The target is a bacterial RNase H type-1 domain-containing protein: MNFIIYTDGASRGNPGQSACGIVIQSPDGVIWVQDGKYLGITTNNVAEYHAVLWACQRLISDFTKHLPTSVEFRLDSLLLASQLSGKYKVKNANLQVLHQQIKELEKNLGQVTYNYTPRANNFLADKMANMVLDKQLSA

The starting design is a 78-residue minibinder: MPKSIEELLDEAERVARDPRTEYHEIFDVAIDIYLRIKSDPAWKHFLRDLRDVVQLAQRDKREAIRRLERLLERMRAQ

Co-folded model of the target and the binder:
Amino acid sequence: MNFIIYTDGASRGNPGQSACGIVIQSPDGVIWVQDGKYLGITTNNVAEYHAVLWACQRLISDFTKHLPTSVEFRLDSLLLASQLSGKYKVKNANLQVLHQQIKELEKNLGQVTYNYTPRANNFLADKMANMVLDKQLSA
Amino acid sequence: MPKSIEELLDEAERVARDPRTEYHEIFDVAIDIYLRIKSDPAWKHFLRDLRDVVQLAQRDKREAIRRLERLLERMRAQ
């Protein structure tokens, strides 16, 4: 099965209160997963990496009988898309840990690509992350 | 050997009727139906209702199951 995944990390300050959002869909536009997760205090880049990691975990946990044959991640950060594609080094120690975890899970996902997408195309993942932050911070 | 629509509907009904069903089991049967019908002109008009079931499965499992049951009834009537 082929998947397109939109991911976003949101932070109120850098570092600040953070969450991530994911949208897992098939190429014809069927949305299978649409969710957000509160991360606590962290940075924008850590939150974005957590979004990718969490999407990988959800693919493995939610689609156990329908293994991915291809997965296209769409990120609104060119830097992170380039790092996850192997085009740029990851120098930050916290990001290196997350990057390694993502690369290990990729082994279960078939062909994985990471592409930049403009923020306007990433609206739903952004919405999921911000809804979680709004709920967490208004309590 | 690809499963028939009837076999897929039978499997989905068993999932819907089991009170212990978890949301990922709803995903499994929905994916099987999706893959069978997504390019079939006789059946693809049910895709929107199937998408609604999938989107509810984690958020409101009981409503997702109710919608799945109604969808399966309509598909059998075709």
């Amino acid at each position: 099965m082929n998947f397109i995944i939109y991911t976003d990390g949101a932070s109120r300050g850098n570092p600040g209160q953070s969450a991530c959002g994911i949208v897992i869909q098939s190429p014809d536009g069927v949305i299978w997963v649409q969710d957000g997760k509160y991360l606590g205090i962290t940075t924008n880049n850590v939150a974005e990496y957590h979004a990718v990691l969490w999407a990988c975990q959800r693919l493995i946990s939610d689609f156990t009988k329908h293994l991915p044959t291809s997965v296209e991640f769409r990120l609104d950060s060119l830097l992170l898309a380039s790092q996850l594609s192997g085009k740029y080094k990851v120098k930050n120690a916290n990001l290196q840990v997350l990057h390694q975890q993502i690369k290990e899970l990729e082994k279960n996902l078939g062909q994985v690509t990471y592409n930049y997408t403009p923020r306007a195309n990433n609206f739903l993942a952004d919405k999921m992350a911000n809804m979680v932050l709004d709920k967490q911070l208004s309590a | 050997m690809p499963k028939s629509i009837e076999e897929l509907l039978d499997e989905a009904e068993r999932v819907a009727r089991d009170p212990r069903t978890e949301y990922h089991e709803i995903f499994d049967v929905a994916i099987d139906i999706y893959l069978r019908i997504k390019s079939d002109p006789a059946w693809k008009h049910f895709l929107r209702d199937l998408r609604d079931v999938v989107q509810l499965a984690q958020r409101d499992k009981r409503e997702a199951i109710r919608r799945l049951e109604r969808l399966l009834e309509r598909m059998r009537a075709q």

The binder's second and third helices face a site built around target strand residues Trp32 and Val33, with Met1, Val30, Ile31 and Phe63 adding nonpolar surface. The target also offers polar partners, including Asp28, Arg58, Asp62, Lys65 and His66. All structures and effects on binding here are computational judgments, not measurements. Each mutant is made from the template, the best design so far, and compared with it.

Tyr23His leaves predicted affinity about the same. The binder's tyrosine hydrogen-bonds to target Asp62 and rests against it. Histidine keeps the hydrogen bond, which may be enough to make the two rings interchangeable here. The starting design remains the template.

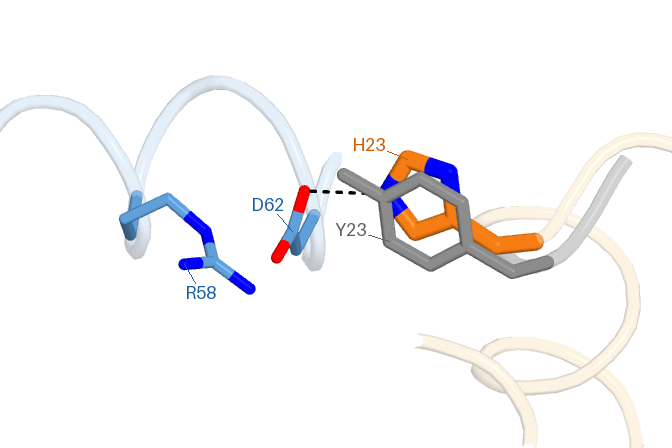
Tyr23His beside target Arg58 and Asp62, with the old side chain in gray, the new one in orange and target residues in blue. The close-ups each come from a single predicted structure, whose polar contacts are dashed; the text counts only contacts that most of the models share.

Asp32Trp with Tyr34His is less likely to bind, by the model. In the template, binder Asp32 hydrogen-bonds to target His66, while binder Tyr34 lies against target Met1, Val30 and Trp32 and hydrogen-bonds to target Ser26 and Asp28. The mutant cannot be placed reliably on the target, so its contacts are unknown and neither mutation can be blamed alone. Both are dropped.

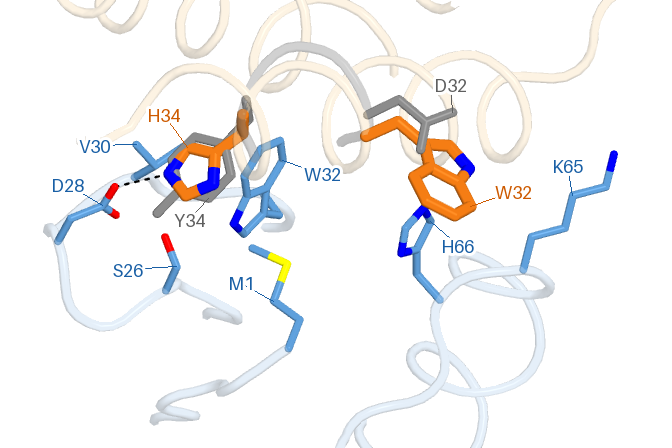
Asp32Trp and Tyr34His, with target residues including Asp28, Trp32 and His66.

Arg51Gln with Gln55Leu gives a much higher predicted affinity. On the third helix, binder Arg51 leans on target Val30, whereas Gln51 meets target Ile31 and hydrogen-bonds to its backbone. Binder Gln55 only grazes the target, but Leu55 settles against target Ile31 and Val33. Elsewhere, binder Phe27 gains contact with target Trp32, and binder Asp28 loses a backbone hydrogen bond to target His66. A new polar anchor beside new hydrophobic packing plausibly explains the gain, and both mutations enter the template.

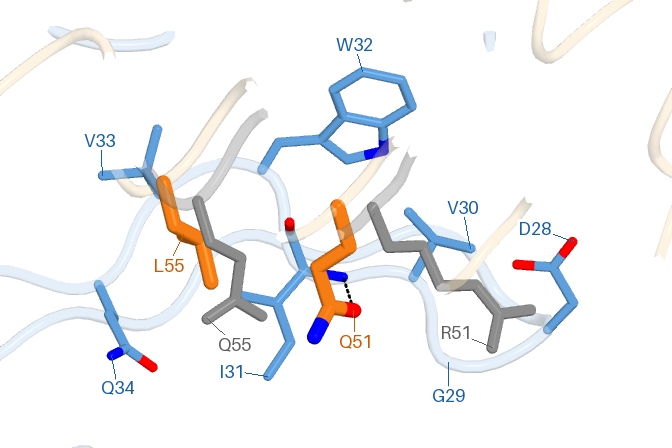
Arg51Gln and Gln55Leu along the target segment from Asp28 to Gln34.

Tyr34His, now on its own, is predicted to destabilize the complex greatly. Histidine still hydrogen-bonds to target Asp28 and touches Val30 and Trp32, but it no longer reaches target Met1 or Ser26. Binder Leu55 also loses target Val33. The smaller, more polar ring seems to fill this part of the site poorly, so Tyr34 stays.

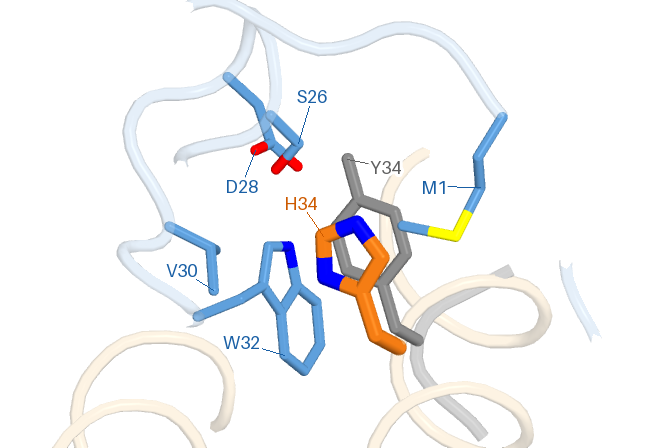
Tyr34His among target Met1, Ser26, Asp28, Val30 and Trp32.

Leu55Ser is far inferior by the score. Leucine covers target Ile31 and Val33, while the short, polar serine makes no lasting contact. Because only one position changes, this mutant suggests that the hydrophobic packing of Leu55 matters in its own right. The template keeps leucine.

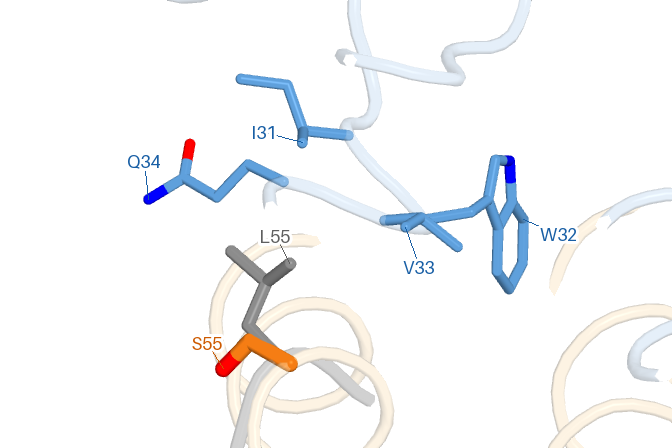
Leu55Ser opposite target Ile31, Trp32, Val33 and Gln34.

With Gln51Met, predicted affinity is lower. Methionine finds nonpolar contact with target Val30 and Trp32, but it lacks the amide with which glutamine bonds to the backbone of target Ile31. That hydrogen bond appears to be worth more than the substitute packing, and Gln51 is retained.

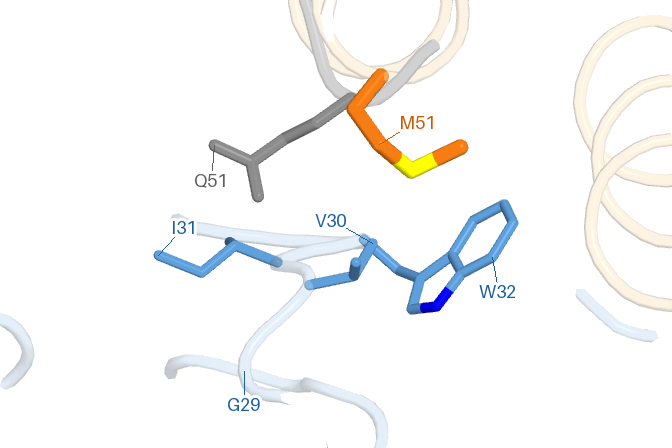
Gln51Met near target Gly29, Val30, Ile31 and Trp32.

Ile31Trp makes the design much less likely to bind, by the model. The binder's isoleucine sits among target Met1, Trp32, Phe63 and His66. Tryptophan keeps these neighbors, adds target Phe3 and hydrogen-bonds to His66, yet binder Gln58 loses its hydrogen bond to target Arg58. The bulky ring may shift the binder enough to spoil the fit elsewhere, so added local contacts need not mean a better interface. Isoleucine stays.

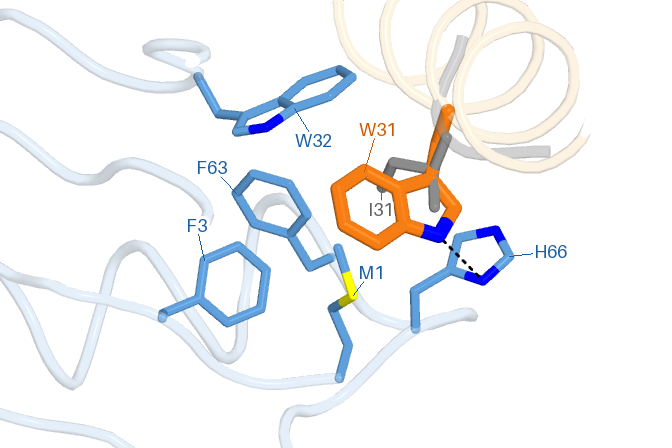
Ile31Trp amid target Met1, Phe3, Trp32, Phe63 and His66.

Leu55Trp is inferior by the score. Tryptophan finds no stable hold where leucine meets target Ile31 and Val33. A new salt bridge from binder Asp28 to target Lys65 and a hydrogen bond from binder Arg59 to the backbone of target Gln34 do not compensate. Taken with the serine result, this suggests that the spot suits a medium-sized aliphatic side chain, and Leu55 is kept.

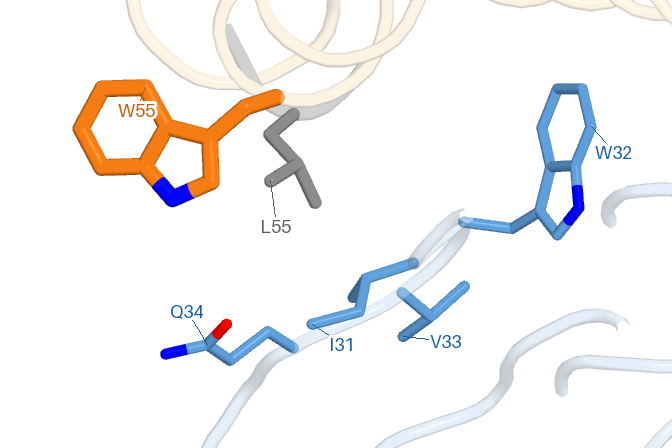
Leu55Trp beside the target stretch from Ile31 to Gln34.

Lys38Arg makes no appreciable difference to predicted affinity. Both side chains are long and positively charged, and both only brush target Asp28 in these models, which fits a neutral exchange. The template is unchanged.

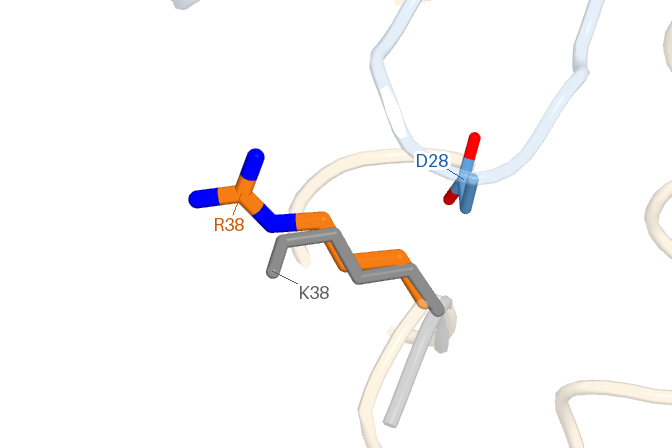
Lys38Arg and target Asp28.

Leu35Tyr is predicted to destabilize the complex. Either side chain touches target Met1, but in the mutant, binder Tyr34 loses Met1 and binder Phe27 loses target Trp32. The larger ring may disturb nearby packing, at a cost that a new salt bridge between binder Asp32 and target Lys65 does not repay. Leucine remains.

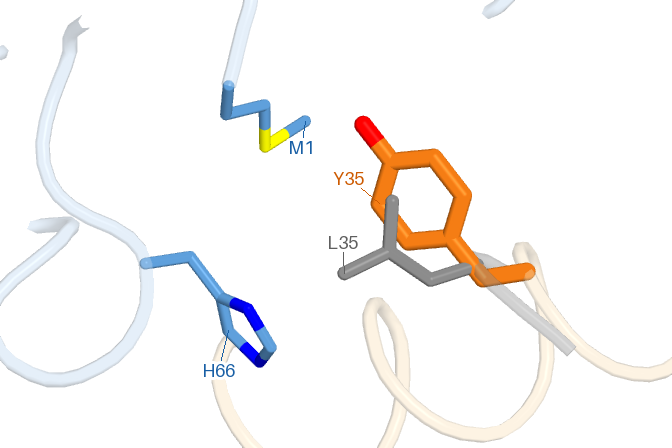
Leu35Tyr with target Met1 and His66.

Gln58His is more likely to bind, by the model. The binder's glutamine hydrogen-bonds only to target Arg58, whereas histidine both bonds to and lies against target Arg58 and Asp62. Its ring can donate and accept hydrogen bonds, which probably suits this oppositely charged pair. Binder His24 also gains contact with target Asp62 and Thr64, and binder Asp28 bonds to the backbone of target Lys65, although binder Tyr34 loses target Met1. His58 is carried forward.

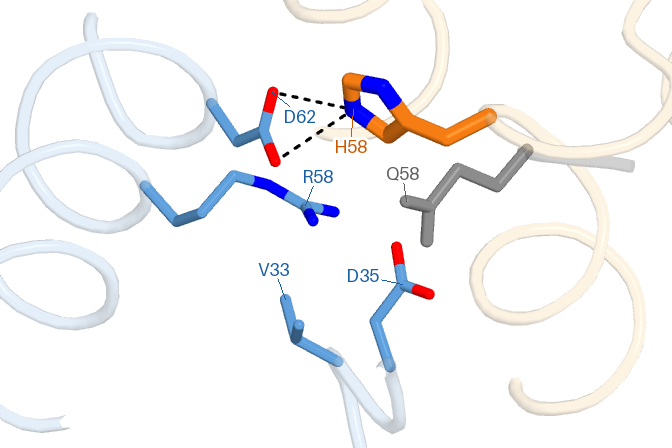
Gln58His near target Val33, Asp35, Arg58 and Asp62.

Phe27Met is superior by the score. Phenylalanine touches target Trp32, Val33, Asp62 and Phe63, of which methionine keeps only Asp62 and Phe63. Other contacts also go, including binder Ile31 with target Met1 and the hydrogen bond from binder Tyr34 to target Asp28. In return, binder Tyr23 now hydrogen-bonds to target Ser61 and Asp62. The slimmer, flexible methionine may let that end of the helix seat better, and it joins the template.

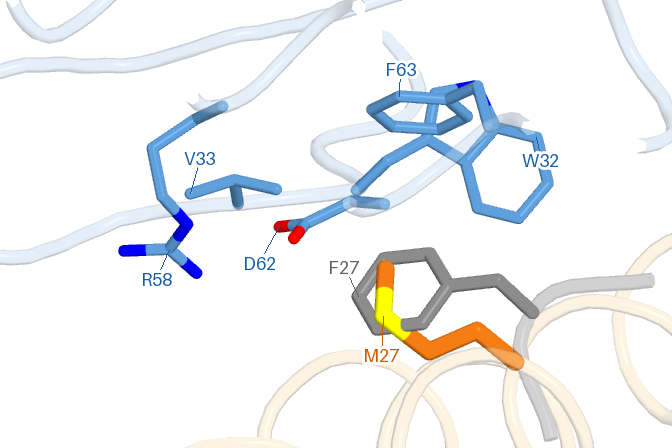
Phe27Met among target Trp32, Val33, Arg58, Asp62 and Phe63.

Asp28Gly is predicted to stabilize the complex. The binder's aspartate hydrogen-bonds to target Thr64, rests on Lys65 and makes a backbone hydrogen bond to His66, while glycine hardly meets this target loop. The contacts do not explain the gain, though removing a charged side chain from a tight space is one possible benefit. This mutant becomes the template.

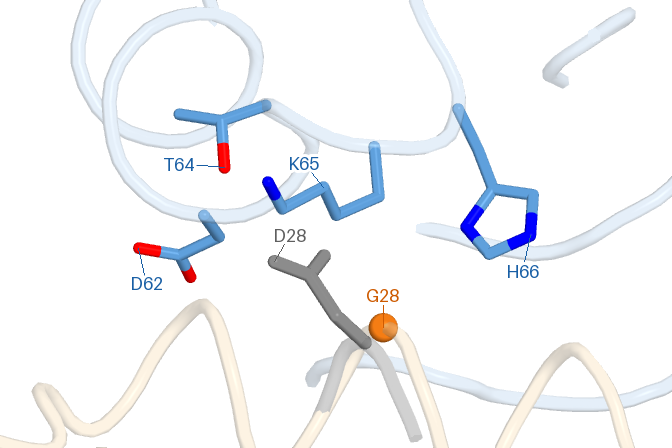
Asp28Gly facing target Asp62, Thr64, Lys65 and His66.

For Lys38Phe with Gln51Leu, predicted affinity is much lower. In the current template, binder Lys38 forms a salt bridge with target Asp28, and binder Gln51 bonds to the backbone of target Ile31. Neither nonpolar replacement can make such an interaction, and the model finds no dependable placement for the mutant. The two effects cannot be separated, and neither mutation is kept.

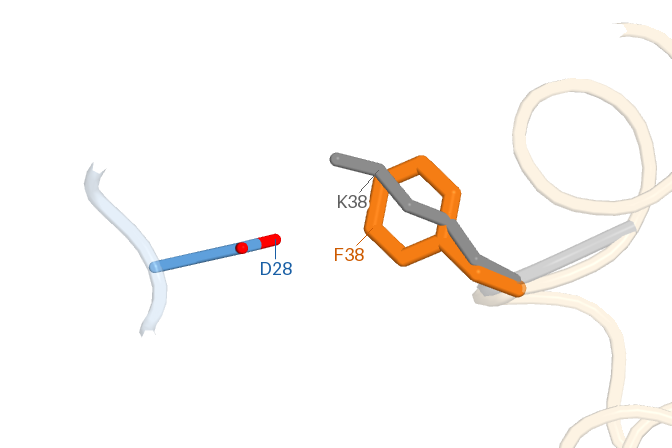
Lys38Phe near target Asp28, with the mutant laid onto the template's pose.

Val54Ala is less likely to bind, by the model. Both residues touch target Trp32, but alanine presumably covers less of its broad ring. Binder Ile31 regains target Met1 and binder Gln51 picks up target Val30 and Trp32, without making up the difference. Valine stays.

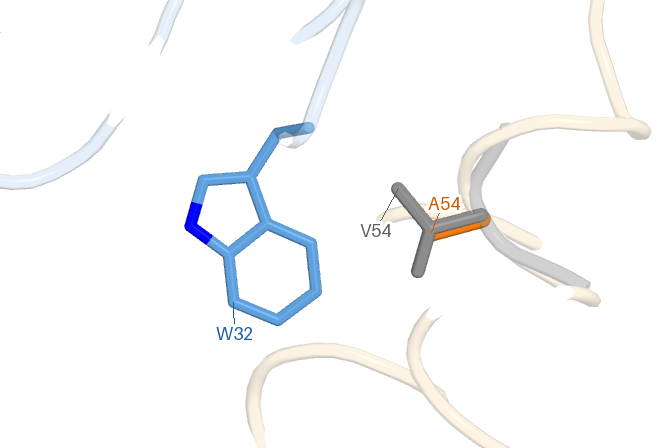
Val54Ala against target Trp32.

Asp32Gly is about level with the template by the score. The binder gives up its hydrogen bond to target His66, while its Ile31 gains target Met1 and its Gln51 gains target Val30. Either the bond contributes little or the new packing offsets its loss. The mutation is not adopted.

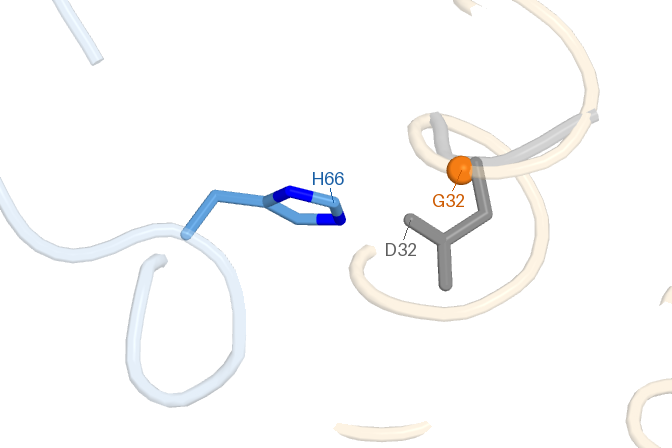
Asp32Gly next to target His66.

The best design carries Phe27Met, Asp28Gly, Arg51Gln, Gln55Leu and Gln58His. Its predicted affinity is far higher than that of the starting design, and its interface is modelled with confidence.

Its sequence is: MPKSIEELLDEAERVARDPRTEYHEIMGVAIDIYLRIKSDPAWKHFLRDLQDVVLLAHRDKREAIRRLERLLERMRAQ

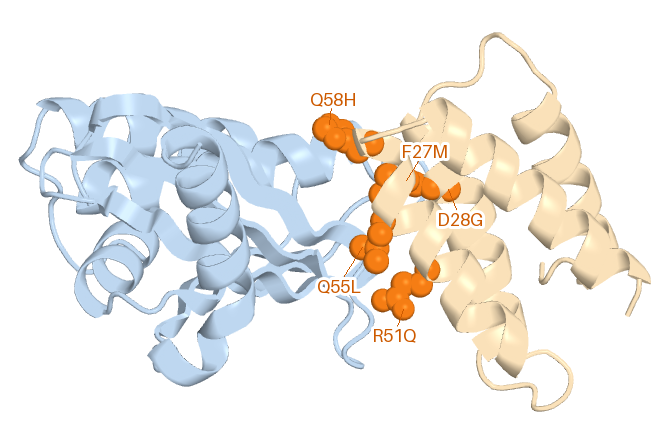
The whole final complex, with the target in pale blue, the binder in pale orange and side chains that differ from the start as orange spheres.

Against this target, the predictions favor a closely fitted nonpolar patch around target Trp32. On the binder, that means isoleucine at 31, tyrosine at 34, valine at 54 and leucine at 55, with a flexible methionine at 27 against target Phe63. Tyr34 ends up without its original hydrogen bonds, so its ring packing may be what matters most.

Around that patch, they favor polar binder residues: Gln51 for the backbone of target Ile31, His58 against target Arg58, and a hydrogen-bonding ring at 23 for target Asp62. Glycine is preferred to aspartate at binder position 28, while position 32 tolerates glycine and position 38 accepts either lysine or arginine. They disfavor large aromatics at binder positions 31, 35 and 55, smaller side chains at 34, 54 and 55, and nonpolar replacements for Gln51.